The target is a C4-type zinc ribbon domain-containing protein from unclassified Candidatus Aminicenantes.

Target sequence: MEIDFDLIIELQRLDTEIHNASLVLEGIPRLVQDVDKRIQATTKLVADAKDKMSQNQKKRRDLENEVKDLKVQTGKYKRQLNEVKTNKEYTALLHEIEESQRRIDTLEEAIIAEMLAADDVEEEIKAALHRQGQEEEVLKKEKIVLDEKLKETEARFAALNKEREALLPRIPREQIGLYEAIFQKKGGTALSPVTGDFCAMCHMRVRPQMLNEIRDRAKVILCEACGRILYWTAKPEPVKPGPEAAE

Starting minibinder sequence: MSPSARAVLELMLSILRDILDQDPGNRDAQRLFDAIQASYDAGRISRRRLRRFQALTRMLRRRFRAKQ

Co-folded model of the target and the binder:
């Protein structure tokens, strides 16, 4: 029934550090995924801009081919004008020529519009390529830093778990079970020193009979208010374990 | 000058050449042709001026078609 509170305090220190390391290990894959998503986004911007240029060039070629065909057809109609013998045929050919020229004019205006739009798309491609180059350089550096932090944290997590495994045989199994239950329930603080006549963690007064039992170290004494394991120390305790959210 | 801007100037010169071949006395078409040719030979043109040349070329061709 002997209780070595220095060992249980050390176990709590290890478990706090293990938990904090596990949060970092859990967080790093999301940060790497975000980096990869940013790289993919710049790659997509480049691909989309190049596709716009391909579609612009295709449309321009189609318009140019239609103009070419209409110019050939108009030339054919103009030669036929010199050969027809009736006013009806002559007038019909003039209508065909006039309509073909109006169509050519419309298509050439569309060709100019596509050519002007091509300049805008060319600038979009240049901007996308420039952004991709800048983003890749920054993101490569970020991935290196994240990889280094991952390796460092993995090594620390393994070392802390090794220390925990070495510590556990030195603590009675019944005490480990009680500690772990309270550690989970109280968000990572299973122990509290007694400061004066008070639980340091919840600040409730501890009854004098319990103070005597705590000093005797004969059995585990729980705070009647918060349920933490009370212990006696001649030294004033420092502040509570640091806030985990501050990182 | 971008390849697209060059191609636009070339097309406008071709359009104006066709007008001048059929209407050699068209002073407005000749003046516009000369301005576009100067920009083409200089190898430089602003986007604003390019759009103005396009608008003028369109207007002159519409006037020419209306006379026919």
């Amino acid at each position: 029934m002997e209780i070595d509170f220095d060992l249980i305090i050390e176990l709590q220190r290890l478990d706090t550090e293990i938990h904090n390391a596990s949060l970092v290990l859990e967080g790093i894959p999301r940060l790497v995924q975000d980096v990869d998503k940013r790289i993919q986004a710049t790659t997509k911007l480049v691909a989309d801009a190049k596709d716009k240029m391909s579609q612009n060039q295709k449309k321009r070629r189609d318009l140019e081919n239609e103009v070419k065909d209409l110019k050939v057809q108009t030339g054919k109609y103009k030669r036929q004008l010199n050969e027809v013998k009736t006013n009806k045929e002559y007038t019909a050919l003039l209508h065909e020529i006039e309509e073909s020229q109006r169509r050519i004019d419309t298509l050439e205006e569309a060709i100019i519009a596509e050519m002007l739009a091509a300049d805008d798309v060319e600038e979009e491609i240049k901007a996308a390529l420039h952004r991709q180059g800048q983003e890749e350089e920054v993101l490569k550096k970020e991935k290196i830093v994240l990889d280094e932090k991952l390796k460092e944290t993995e090594a620390r997590f393994a070392a802390l778990n090794k220390e925990r495994e070495a510590l556990l045989p030195r603590i009675p199994r019944e005490q480990i079970g009680l500690y772990e239950a309270i550690f989970q329930k109280k968000g990572g603080t299973a122990l509290s020193p007694v400061t004066g006549d008070f639980c340091a963690m919840c600040h409730m007064r501890v009854r004098p009979q319990m103070l005597n039992e705590i000093r005797d170290r004969a059995k585990v004494i729980l705070c009647e208010a918060c349920g933490r394991i009370l212990y006696w120390t001649a030294k004033p305790e420092p502040v509570k374990p640091g806030p985990e959210a501050a990182e | 000058m971008s390849p697209s801007a060059r191609a636009v100037l070339e097309l406008m010169l071709s359009i104006l050449r066709d007008i001048l071949d059929q209407d050699p006395g068209n002073r407005d078409a000749q003046r516009l042709f000369d301005a576009i040719q100067a920009s083409y030979d200089a190898g430089r043109i602003s986007r604003r001026r390019l759009r103005r040349f396009q608008a003028l070329t369109r207007m002159l061709r519409r006037r020419f078609r209306a006379k026919q």

All structures and effects on binding described here are computed predictions, not measurements.

Mutant R58N, assessed against the target, shows a large loss in predicted affinity relative to the template (the best design so far, here the starting sequence). Arg58, in helix 3 of the binder, lies against target Glu109 and forms a salt bridge with it. Asparagine is shorter, uncharged and less suited to a helix, but the mutant cannot be placed reliably on the target, so which difference matters is unclear. The change is dropped.

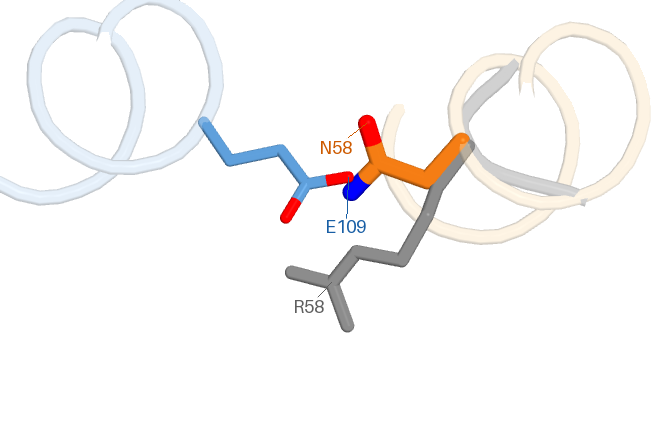
R58N laid onto the template's pose near target Glu109, with the old side chain in gray, the new one in orange and the target residue in blue. Dashes in these pictures mark polar contacts in a single prediction; the text counts only contacts that most of the models share.

R61N in the binder is predicted to weaken binding greatly. Arg61, also in helix 3, rests on target Asp105, hydrogen-bonds to its backbone and forms salt bridges with Asp105 and Glu108. No dependable pose emerges for the mutant, probably because a short, neutral amide cannot span these acidic groups or offset their charge. Arg61 stays.

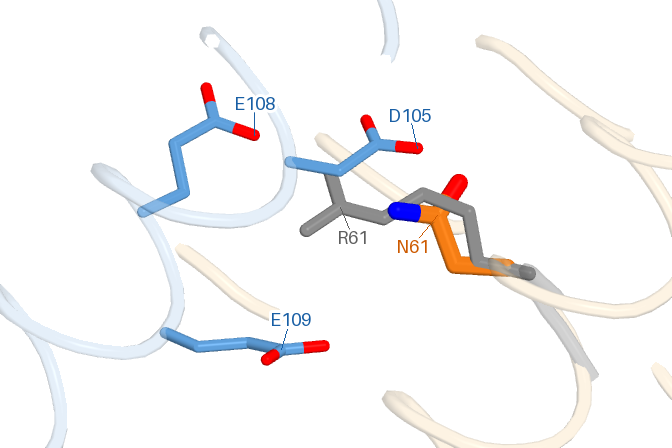
R61N laid onto the template's pose, with target Asp105, Glu108 and Glu109.

With R47K in place, the binder is expected to bind the target about as well as before. Arg47 in helix 3 pairs with target Asp120, and lysine keeps that salt bridge while also reaching target Glu123. Either long, positive side chain appears to serve, and the added pairing brings no evident benefit. The template is unchanged.

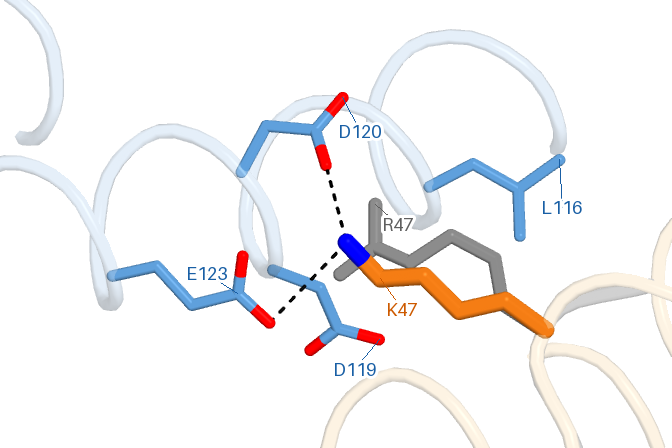
R47K with target Leu116, Asp119, Asp120 and Glu123.

Mutant R58I shows a gain in computed affinity and becomes the template. Isoleucine gives up the salt bridge to target Glu109 but still packs against that residue. Elsewhere, binder Ser4 gains a hydrogen bond to target Glu122, binder Leu11 meets target Met115, and binder Arg47 pairs with target Asp119. Taken with R58N, this suggests that position 58 depends less on charge than on nonpolar bulk, which isoleucine and the arginine stem supply and asparagine lacks.

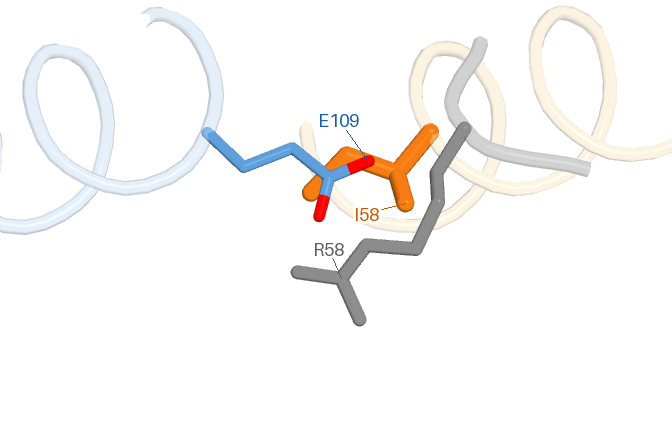
R58I beside target Glu109.

R61M in the binder sharply weakens predicted binding and is not kept. Methionine could in principle replace the packing of Arg61 against target Asp105, but not its hydrogen bond to the backbone or its salt bridges to target Asp105 and Glu108. The mutant's placement is uncertain, and length without charge seems insufficient here.

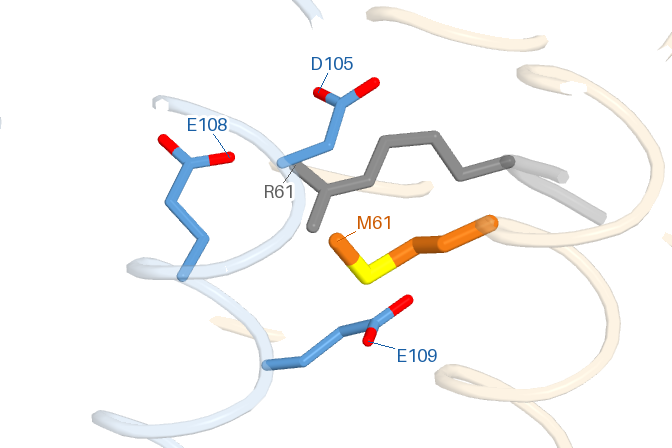
R61M with target Asp105, Glu108 and Glu109.

With I15V in place, the binder is predicted to bind far worse. Ile15, in helix 1, only grazes target Glu108 and Ile112, yet shortening it by one carbon leaves no well-defined complex. Such light contacts do not explain the size of the loss. The template keeps Ile15.

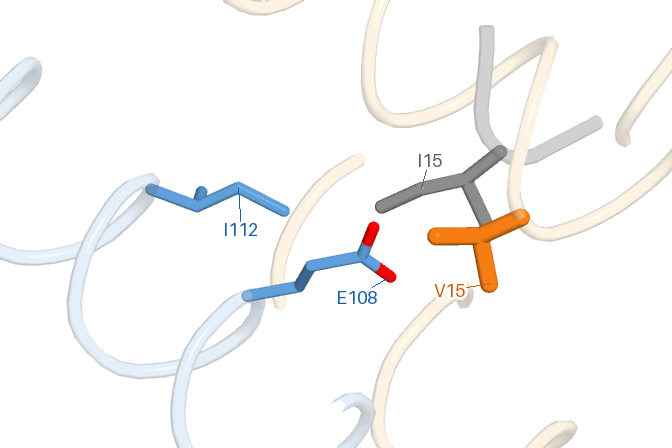
I15V with target Glu108 and Ile112.

Mutant R51S, modelled against the target, shows a large loss in affinity and is set aside. In this template, Arg51 of helix 3 forms a salt bridge with target Asp120. Serine has neither the charge nor the reach for that pairing and is a poorer helix former. Either shortcoming may contribute, although the mutant gives no trustworthy pose to inspect.

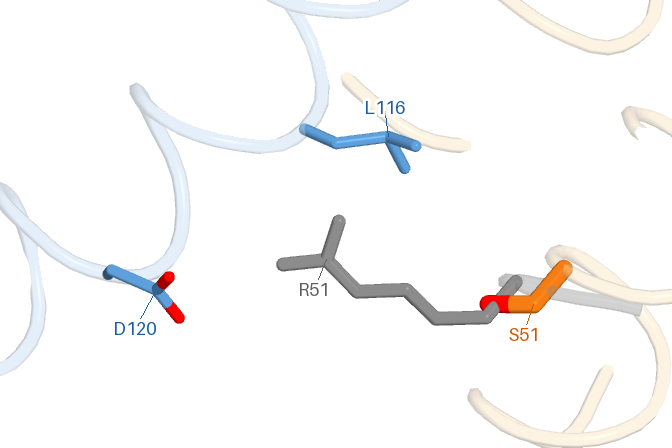
R51S with target Leu116 and Asp120.

R65V in the binder is computed to weaken binding severely. Arg65, near the binder's C-terminus in helix 3, lies against target Gln101 and forms a salt bridge with target Asp105. The short, branched valine presumably does neither, and the mutant has no settled position on the target. Arg65 is retained.

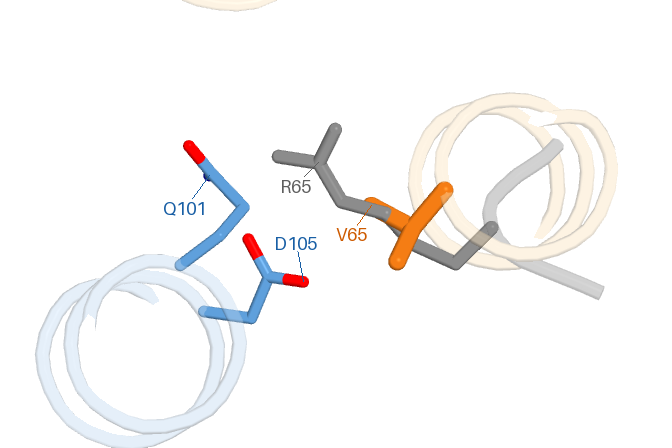
R65V with target Gln101 and Asp105.

With L60I in place, the binder is expected to bind better, and the template becomes R58I/L60I. Neither leucine nor isoleucine at this helix 3 position makes lasting contact with the target, so the contacts do not account for the gain. An indirect effect on how the helix presents neighbouring Arg61 is possible but untested.

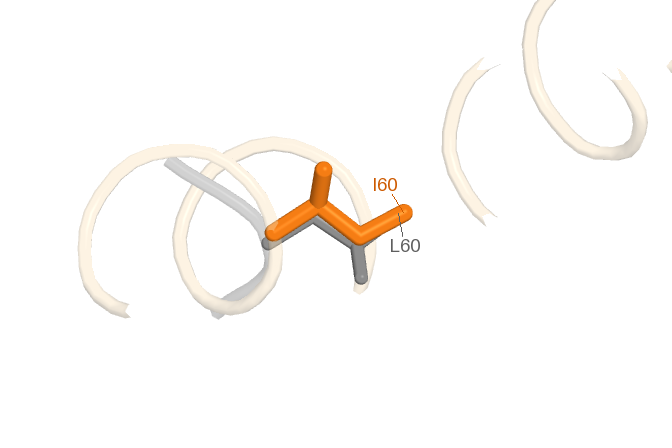
L60I, with no target residue close enough to be drawn.

Mutant Q54M shows a loss in predicted affinity and is not carried forward. Gln54 in helix 3 sits against target Ile112 and Leu116, and methionine does the same. Meanwhile, binder Arg47 loses its salt bridge to target Asp119 and comes to rest against target Asp120. That shift may contribute to the loss, and greater hydrophobicity at position 54 brings no net benefit despite its nonpolar partners.

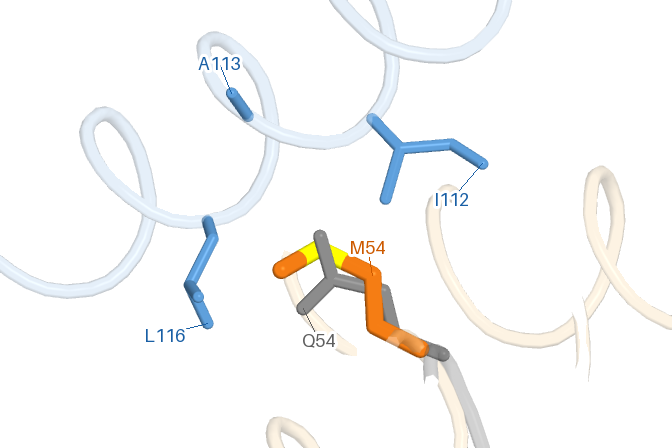
Q54M with target Ile112, Ala113 and Leu116.

V8A in the binder strengthens modelled binding, making V8A/R58I/L60I the template. Val8 in helix 1 contacts target Met115 and Leu116. Alanine keeps only the Met115 contact, but binder Met12, a turn further along, now packs against target Ile112. The smaller side chain may let the helix settle more favorably on this hydrophobic patch, and alanine's strong preference for helices may also help.

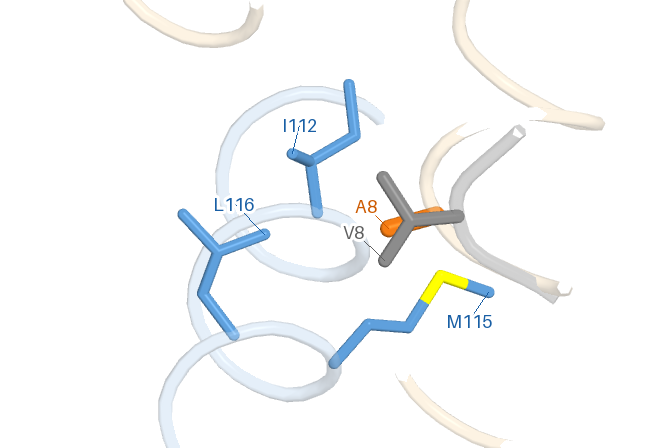
V8A with target Ile112, Met115 and Leu116.

With R65L in place, the binder is predicted to bind much worse, so Arg65 remains. Leucine loses the packing against target Gln101 and the salt bridge to target Asp105, which it merely brushes. New contacts, from binder Arg47 to target Glu123 and from binder Arg51 to target Leu116, do not compensate. Together with R65V, this points to a need for a long, positive side chain.

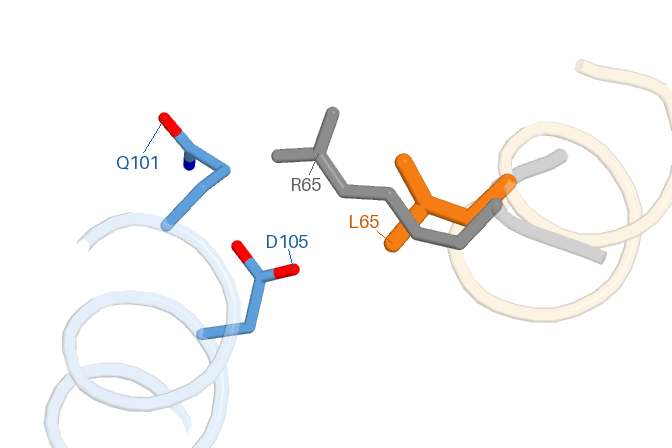
R65L with target Gln101 and Asp105.

Mutant R51N shows essentially no change in computed affinity, and the template stands. Binder Arg51 now makes only glancing contact with target Leu116 and Asp120, and asparagine still skims Leu116. The contrast with R51S may reflect the different templates: serine replaced an arginine engaged in a salt bridge, whereas here there is little to lose. Helix preference is a less likely explanation, since asparagine also forms helices poorly.

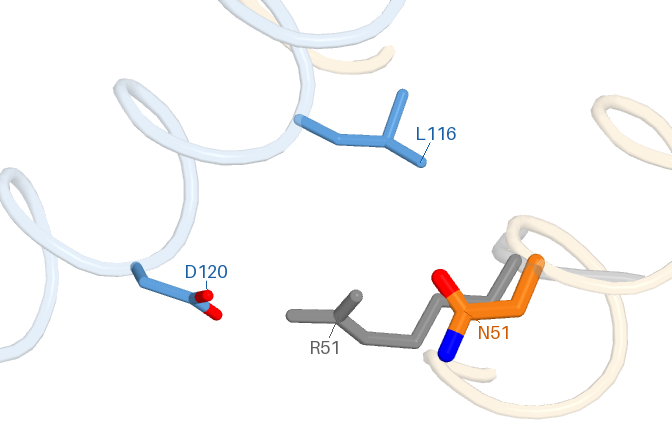
R51N with target Leu116 and Asp120.

R61E in the binder greatly weakens predicted binding and is discarded. Glutamate puts a negative charge where Arg61 pairs with target Asp105 and Glu108, probably turning attraction into repulsion, and no reliable complex results. Since the neutral asparagine and methionine also fare badly, losing the arginine's interactions may be reason enough.

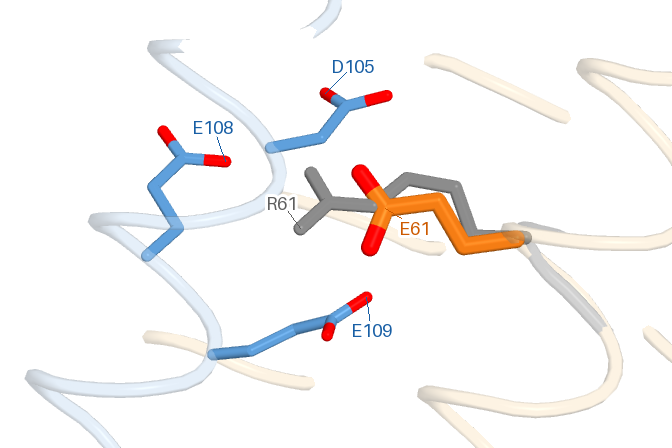
R61E laid onto the template's pose, with target Asp105, Glu108 and Glu109.

With Q54A in place, the binder is expected to bind about the same, and the change is not adopted. The packing of binder Gln54 against target Ile112 and Leu116 dwindles to marginal contact with alanine. That packing may contribute little, or alanine's helix preference may offset its loss. Alongside Q54M, this suggests that the position accepts a small side chain more readily than a large nonpolar one.

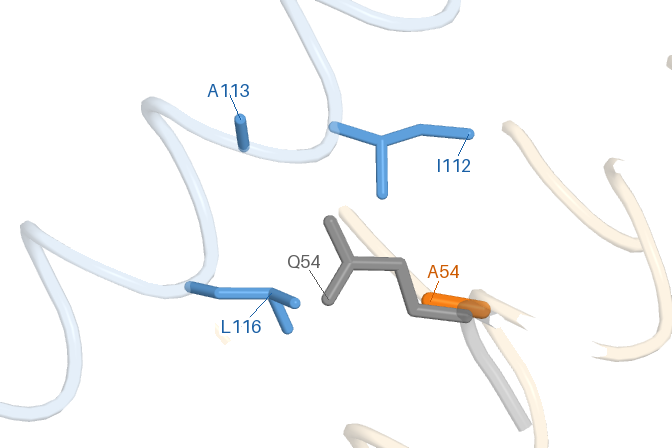
Q54A with target Ile112, Ala113 and Leu116.

The best design in the series is V8A/R58I/L60I. It is predicted to bind far better than the starting sequence, and its interface is modelled with confidence.

Final sequence: MSPSARAALELMLSILRDILDQDPGNRDAQRLFDAIQASYDAGRISRRRLRRFQALTIMIRRRFRAKQ

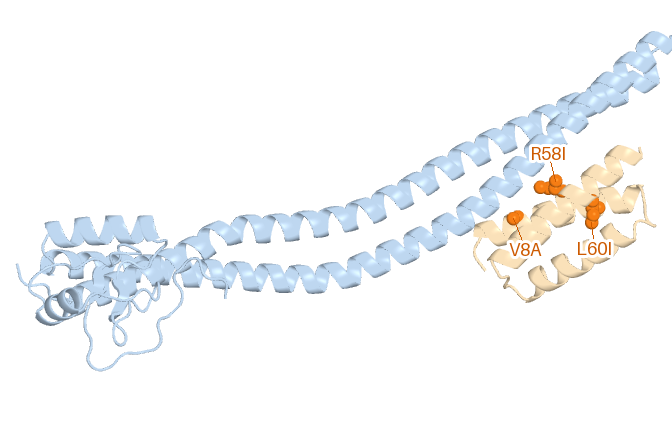
The final complex, with the target in pale blue, the binder in pale orange and the side chains of V8A/R58I/L60I as orange spheres.

The predictions favor a binder that covers the target's helical hydrophobic patch (Ile111, Ile112, Met115 and Leu116) and meets the acidic residues around it with positive side chains. Binder Ala7, Ala8, Leu11, Met12, Leu50 and Gln54 cover the patch, with alanine preferred over valine at position 8 and either glutamine or alanine acceptable at 54. Isoleucine is favored at 15 and 58, against target Glu108 and Glu109 respectively, and at 60, which has no steady target contact.

Among the charged positions, the predictions most clearly favor arginine at 61, facing target Asp105 and Glu108, and at 65, facing target Gln101 and Asp105. Position 47 can meet target Asp120 with arginine or lysine, while the need for arginine at 51 seems to depend on the template. Binder Arg62 pairs with target Glu109, and binder Ser2 and Ser4 supply hydrogen bonds around target Asp119 and Glu122, although no mutant tests these positions.

The predictions argue against neutral or acidic replacements at 61, aliphatic residues at 65, asparagine at 58, valine at 15, methionine at 54, and serine at 51 where the arginine holds a salt bridge.